The target is a HEPN domain-containing protein.

Target sequence: MAEAHENGYSIHFAHYAGKLEQHLRKNGISCHDADLIIEESSVLYFEKLYSSGSKISKLLKRYDPAQIFAESATKAIERHLPEAKDTFGSYSEIANCIK

Starting minibinder: SREETMEIMRKKLPSFSEEALEKILRPFENMEKLEESENGEAEELMEKIQEDADEIIEILKKSLAEKQ

Modelled complex:
Amino acid sequence: MAEAHENGYSIHFAHYAGKLEQHLRKNGISCHDADLIIEESSVLYFEKLYSSGSKISKLLKRYDPAQIFAESATKAIERHLPEAKDTFGSYSEIANCIK
Amino acid sequence: SREETMEIMRKKLPSFSEEALEKILRPFENMEKLEESENGEAEELMEKIQEDADEIIEILKKSLAEKQ
């Protein structure tokens, strides 16, 4: 509660990425493949956030950053681990695990 | 504090280098300042944010290319 004021975008990002890594490893994905998916998810996330330029504050008022990360991670999983997209790599599973 | 934030990031992102973590942190810090800023400061902050964002995106894309 009081710490929510201290939690900035960096802490939230680290939380999302850490939870995704745990989720992938729990489902048998190697360290190497999990790292690859985390890094691509991060690239897509940062590209989405920062491509808005001066409109980034409007983006964050309309969209939950967790949803943006989950969408980015789903795209990374579809690219690198397409067999998981209907199971543990689906948007719903990812959005739930990073909460 | 910045030091506390870096410690949390290291623990949650052990595969990211110290350099990468710093370059993730800095644009987010400036985004938080941007939300508080007067109009005159906003343009300078956006320039810094864009520079840092371009750099971290490039670092991660190079890391991805090396792993593939």

All structures and outcomes described here were predicted by computation, and none was measured.

Our model suggested that the binder edits Met31→Gln + Leu60→Met severely hindered recognition of the target. Met31, in helix 2, had rested against target Tyr9, Tyr50 and Ile56, whereas glutamine reached only Ser57. In helix 3, Met60 kept the leucine's contacts with target Val43 and Phe46 and added Glu47, and the binder shifted. A polar amide probably suited the hydrophobic patch around Tyr9 poorly, although either edit could have contributed. The starting design remained the template, the best design so far.

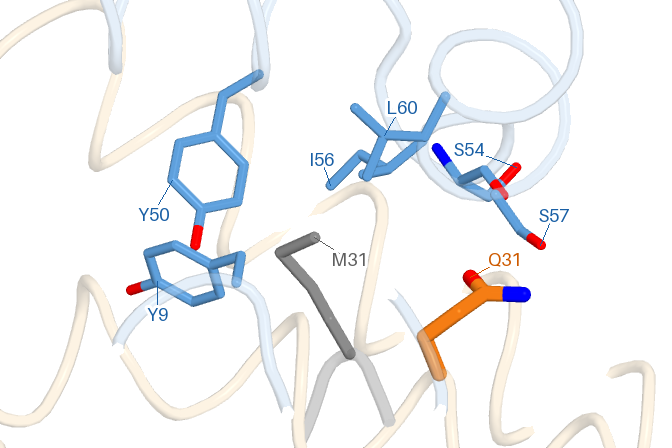
Met31→Gln near target Tyr9, Tyr50, Ile56 and Ser57, with the old side chain gray, the new one orange and target residues blue. These views use one predicted model apiece and draw its polar contacts as dashes; the description keeps to bonds found in a majority of the models.

It seemed from the prediction that the Ile24→Arg + Pro27→Leu mutant bound far less strongly than the template. Both original residues lay in helix 2 and faced aromatic rings on the target, Ile24 meeting Phe13 and Phe46, and Pro27 meeting Tyr50. The mutant could not be placed reliably, so its contacts were unknown. Burying a charge between phenylalanines was a plausible cost, but the edits were not separated.

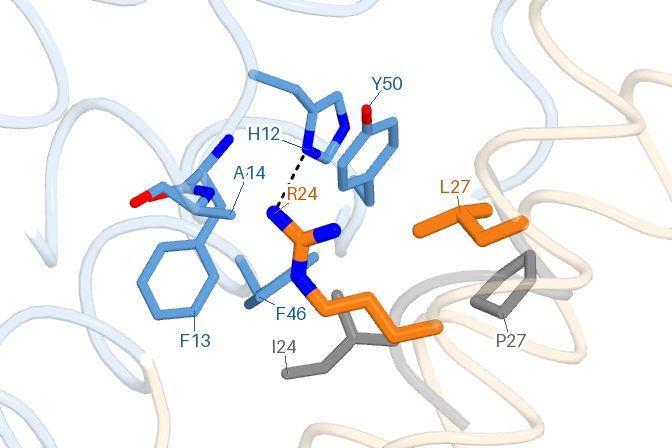
Ile24→Arg + Pro27→Leu, shown with target Phe13, Phe46 and Tyr50.

With Phe16→Tyr + Met46→Arg, interaction with the target was predicted to be strongly disfavoured. Phe16, in the loop after helix 1, had touched target Ile38 and Glu39, and tyrosine kept only Glu39. Met46, in helix 3, had lain against target Gly53 and Ser54, and arginine kept only Ser54. Each edit added polarity at a packing site, and either may have caused the accompanying shift of the binder.

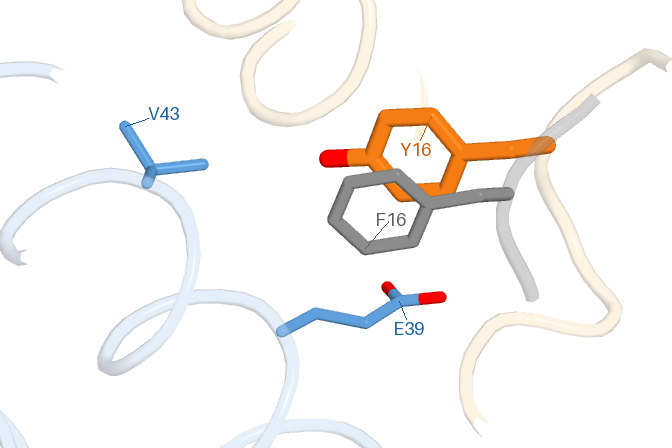
Phe16→Tyr near target Glu39 and Val43, with the old binder superimposed on the new pose.

The Leu64→Arg mutant was rated as probably a worse binder. Late in helix 3, leucine had nestled against target Leu36, Glu39 and Glu40. Arginine instead met Val43 and Leu44 and formed a salt bridge with Glu47, farther along the target helix, as the binder moved. The new charge pair apparently did not repay the loss of the original packing.

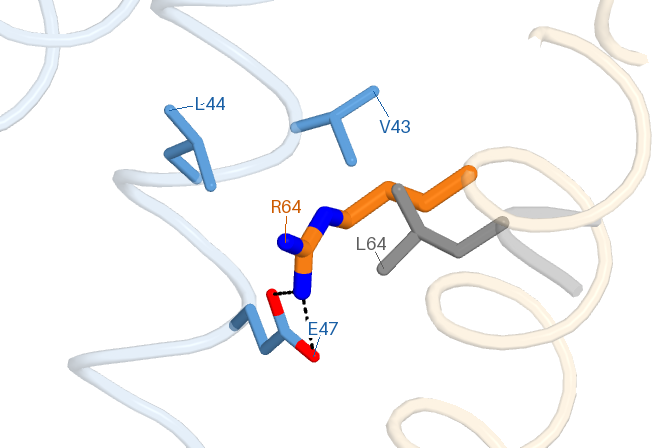
Leu64→Arg near target Val43, Leu44 and Glu47, with the old binder overlaid on the new pose.

The modelled complex with the Ala53→Ile mutant was about as tight as the template's. This helix 3 position kept its contact with target Tyr50, and the larger side chain also reached Phe46. Other contacts were traded: binder Gln50 gained target Tyr50, for example, while binder Met31 and Ile49 lost it. Gains and losses may have cancelled, and the edit was not kept.

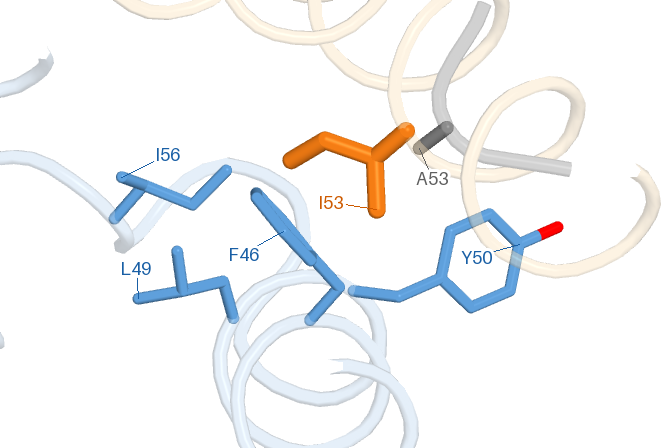
Ala53→Ile beside target Phe46, Leu49, Tyr50 and Ile56.

When Glu32→Asp + Leu60→Phe was made in the binder, predicted binding fell steeply. Glu32, in helix 2, had leaned on target Tyr9 and hydrogen-bonded to its backbone, while binder Leu60 had met target Val43 and Phe46. No dependable arrangement emerged for the mutant. Aspartate may have been too short for the hydrogen bond, or phenylalanine too bulky for its site.

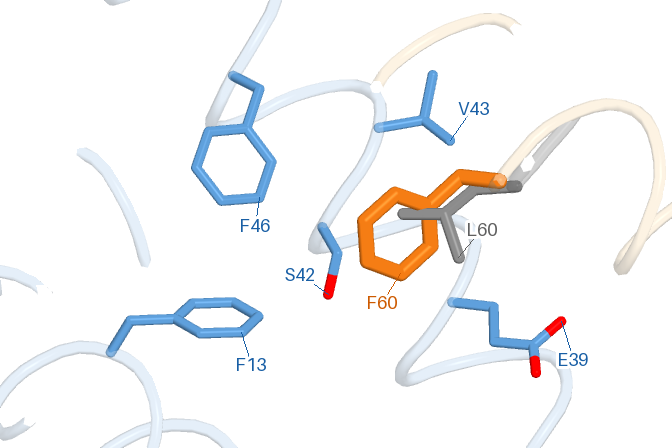
Binder Leu60→Phe among target Phe13, Ser42, Val43 and Phe46.

The model suggested that Thr5→Asn had little effect on recognition. Both small polar side chains touched target Ile11 from helix 1, so this contact did not appear to require threonine's branched shape. The template stayed as it was.

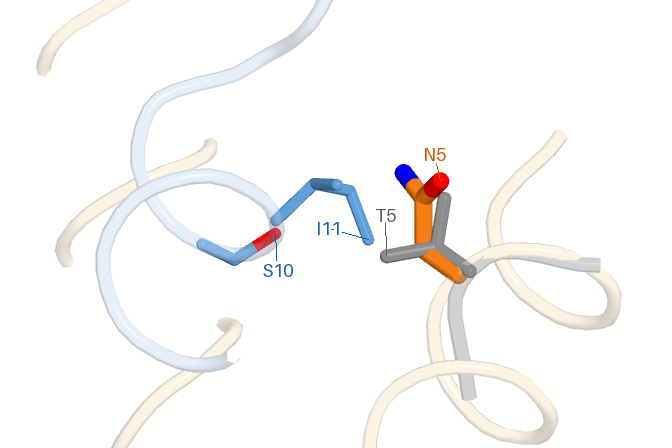
Thr5→Asn next to target Ser10 and Ile11.

The Met31→Leu mutant appeared, by computation, to bind more strongly than the template. Leucine preserved the contacts with target Tyr9 and Ile56 and exchanged Tyr50 for the target's Leu60. It is hydrophobic like methionine but less flexible, and may have filled this patch with a smaller loss of freedom. This mutant became the template.

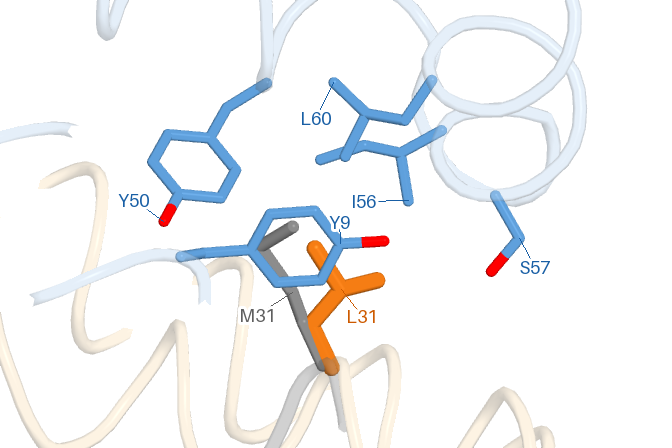
Met31→Leu with target Tyr9, Tyr50, Ile56 and Leu60.

Under Lys67→Asn, the interaction was expected to be heavily disfavoured. Near the end of helix 3, lysine had lain against target Leu36 and Glu39, with a salt bridge to Glu39 and a backbone hydrogen bond to His32. Asparagine, shorter and uncharged, held no lasting contact, and the binder changed position. Lysine's reach and charge probably helped to fix this end of the helix.

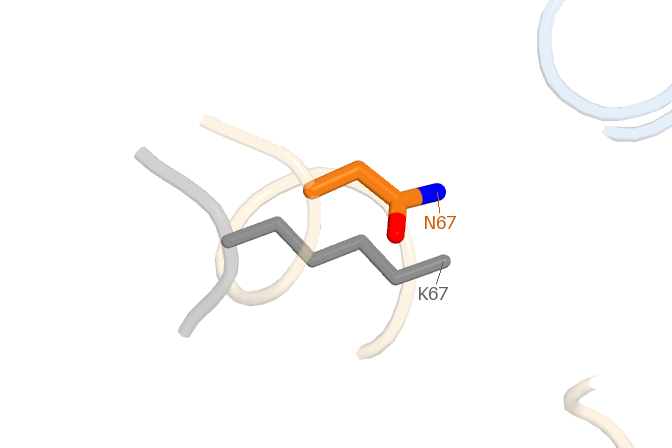
Lys67→Asn with the old binder overlaid on the new pose and no target residue near enough to draw.

Leu31→Val was predicted to give a much worse binder. Of leucine's target partners, Tyr9, Ile56 and Leu60, valine retained only Tyr9, and the binder shifted. Hydrophobicity alone was apparently insufficient here: valine is a carbon shorter and branches next to the backbone, which limits its reach and suits a helix less well.

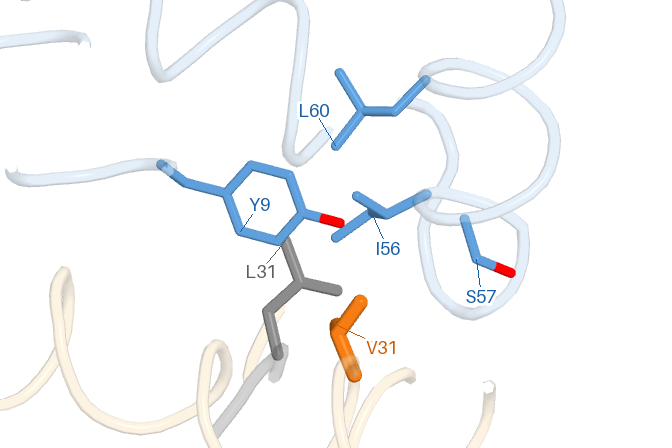
Leu31→Val with target Tyr9, Ile56, Ser57 and Leu60.

The computed complex with the Leu31→Met + Met46→Glu mutant was less tight than the template's. Methionine at 31 kept target Tyr9 and Leu60 but traded Ile56 for Tyr50. Met46 had rested on target Gly53, Ser54 and Ile56, whereas glutamate only grazed the stretch from Ser54 to Ser57. Undoing the earlier gain at 31 likely explained at least part of the decline, leaving glutamate's share uncertain.

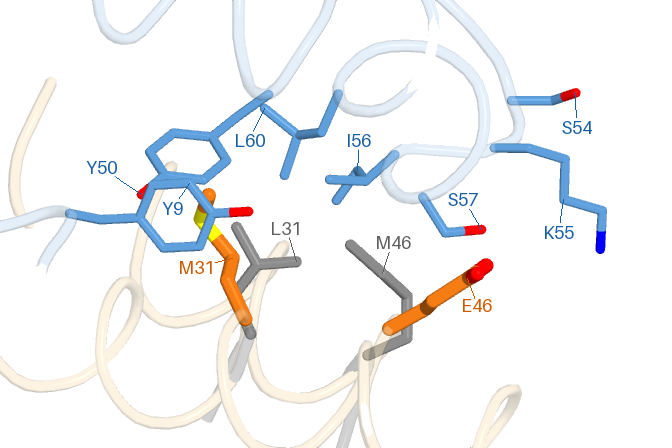
Leu31→Met + Met46→Glu near target Tyr9, Tyr50, Leu60 and the segment from Ser54 to Ser57.

Making Leu60→Val in the binder sent predicted binding sharply down. Valine still touched target Val43 but lost Phe46 and met Glu47 instead. The whole binder moved, and its Thr5 and Ile8 left target Ile11. Leucine's extra length probably mattered for reaching the aromatic ring while keeping helix 3 in register.

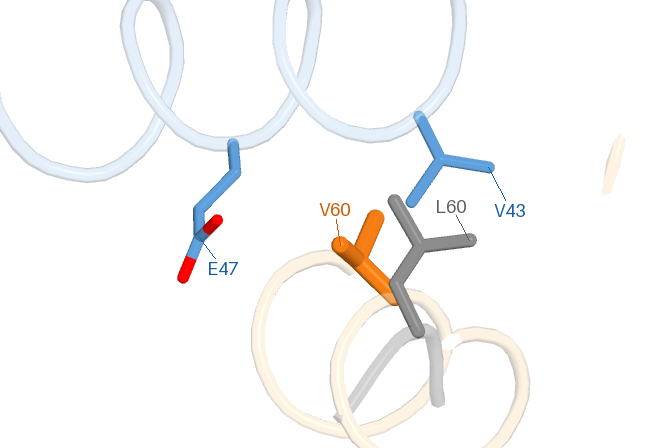
Binder Leu60→Val near target Val43 and Glu47, with the old binder superimposed on the new pose.

Our model suggested that Thr5→Asp + Leu64→Ile enhanced recognition of the target. Neither position changed partners: Asp5 touched target Ile11, and Ile64 lay against target Leu36, Glu39 and Glu40. Elsewhere, binder Leu13 gained target Ala17, while binder Met46 and Lys67 lost packing with target Ser54 and Glu39, respectively. These contacts did not explain the improvement. Both edits were carried into the new template.

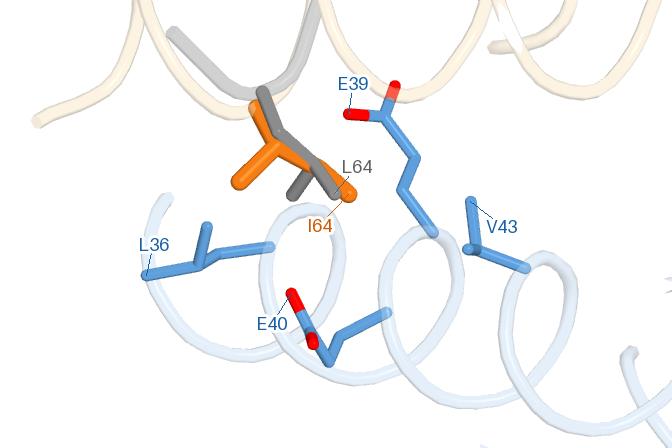
Leu64→Ile beside target Leu36, Glu39, Glu40 and Val43.

In the prediction, the Glu3→Ala + Met9→Leu mutant seemed to bind much less strongly than the template. Both sites lay in helix 1, and position 3 made no persistent target contact in either form. Met9 had touched target Ser10, whereas leucine met Phe13 and Phe46. New hydrophobic contacts thus did not guarantee a gain. Leucine may have fitted awkwardly, or removing glutamate may have acted indirectly through the binder's charge.

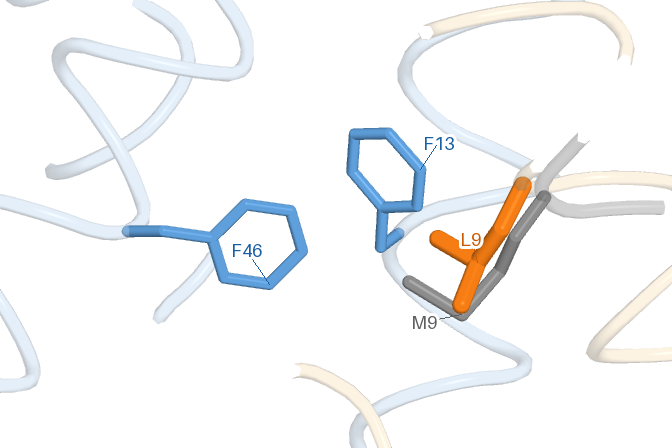
Met9→Leu near target Phe13 and Phe46, with the old binder overlaid on the new pose.

With Lys12→Gly + Met46→Ile, the modelled interaction was disfavoured. Lys12, at the end of helix 1, had stretched across target Ala14 and His15, while glycine merely brushed Ala14 and Gly18. Isoleucine at 46 kept target Gly53 and added Ser54. Losing the lysine side chain and loosening the helix offered one explanation, though neither edit was tested alone.

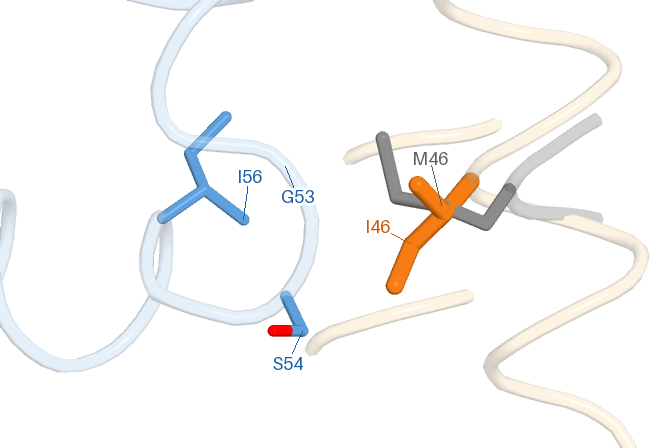
Met46→Ile beside target Gly53, Ser54 and Ile56.

Asp5→Asn was rated as probably neutral for predicted binding, and it was not kept. The amide touched target Ile11 just as the acid had. Since asparagine had also matched threonine, charge at this position seemed unimportant, which pointed indirectly to Ile64 as the source of the earlier paired gain.

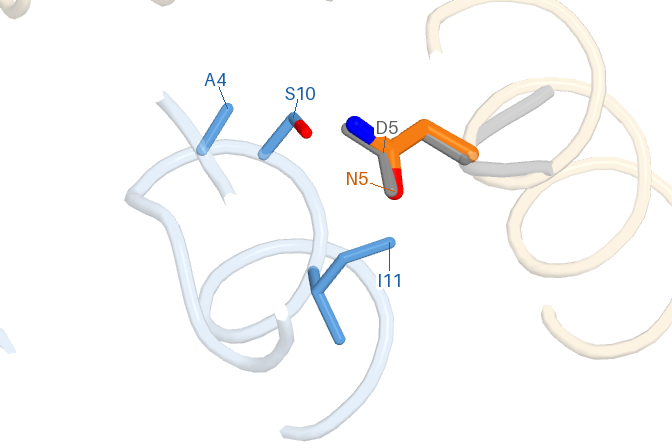
Asp5→Asn near target Ala4, Ser10 and Ile11.

The complex with the Asp54→Glu mutant was computed to be about as tight as the template's. Neither acid at this helix 3 position engaged the target steadily. Binder Gln50 gained a hydrogen bond to the backbone of target Tyr50 without evident benefit, and the template was retained.

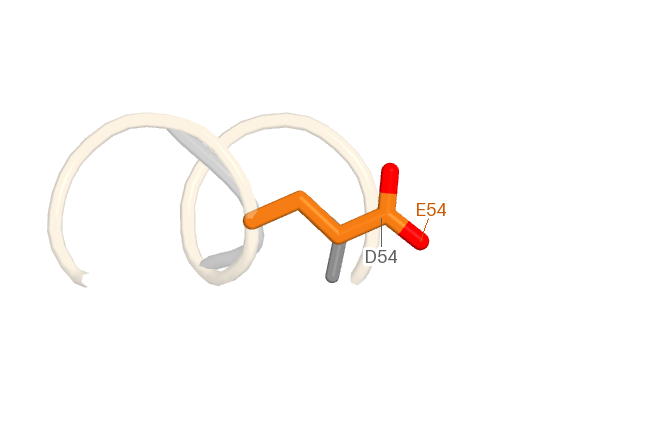
Asp54→Glu, with no target residue close enough to show.

The best design overall carried Thr5→Asp + Met31→Leu + Leu64→Ile. It was predicted to bind far better than the starting design, and its interface was modelled with confidence.

Final sequence: SREEDMEIMRKKLPSFSEEALEKILRPFENLEKLEESENGEAEELMEKIQEDADEIIEILKKSIAEKQ

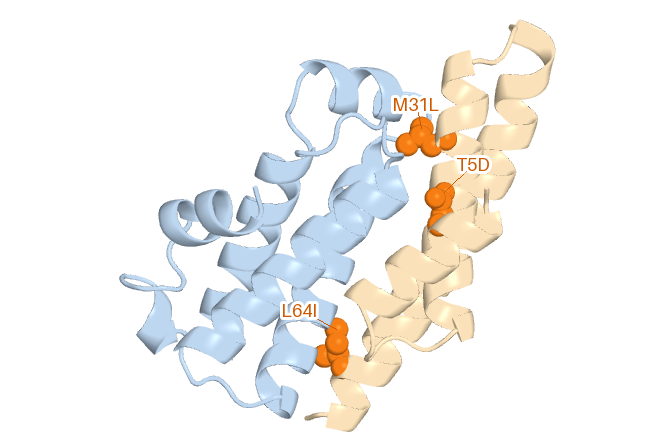
The whole final complex, with the target pale blue, the binder pale orange and side chains that differ from the start as orange spheres.

For this target, the predictions favoured a binder with a closely fitted hydrophobic face. Binder Ile24, Phe28, Ile56, Ile57 and Leu60 gathered around target Phe46, and binder Leu31 covered target Tyr9 and Ile56. Leucine was the best residue tried at binder positions 31 and 60, and position 64 suited a branched hydrophobic side chain, probably isoleucine more than leucine. Polar contacts bordered this face. The best supported was the salt bridge from a long, positive side chain at 67 to target Glu39, while binder Glu32 and Glu35 hydrogen-bonded to target Tyr9. Binder positions 5, 53 and 54 tolerated the edits tried.

The predictions argued against valine at binder position 31 or 60, arginine at 64 and asparagine at 67. Less certainly, because the edits came in pairs, they also discouraged added polarity at 16, 24, 31 or 46, leucine at 9 and glycine at 12. Every mutant that shifted the binder fared worse despite making new contacts, so the favoured side chains were those that refined the fit while leaving the binder in place.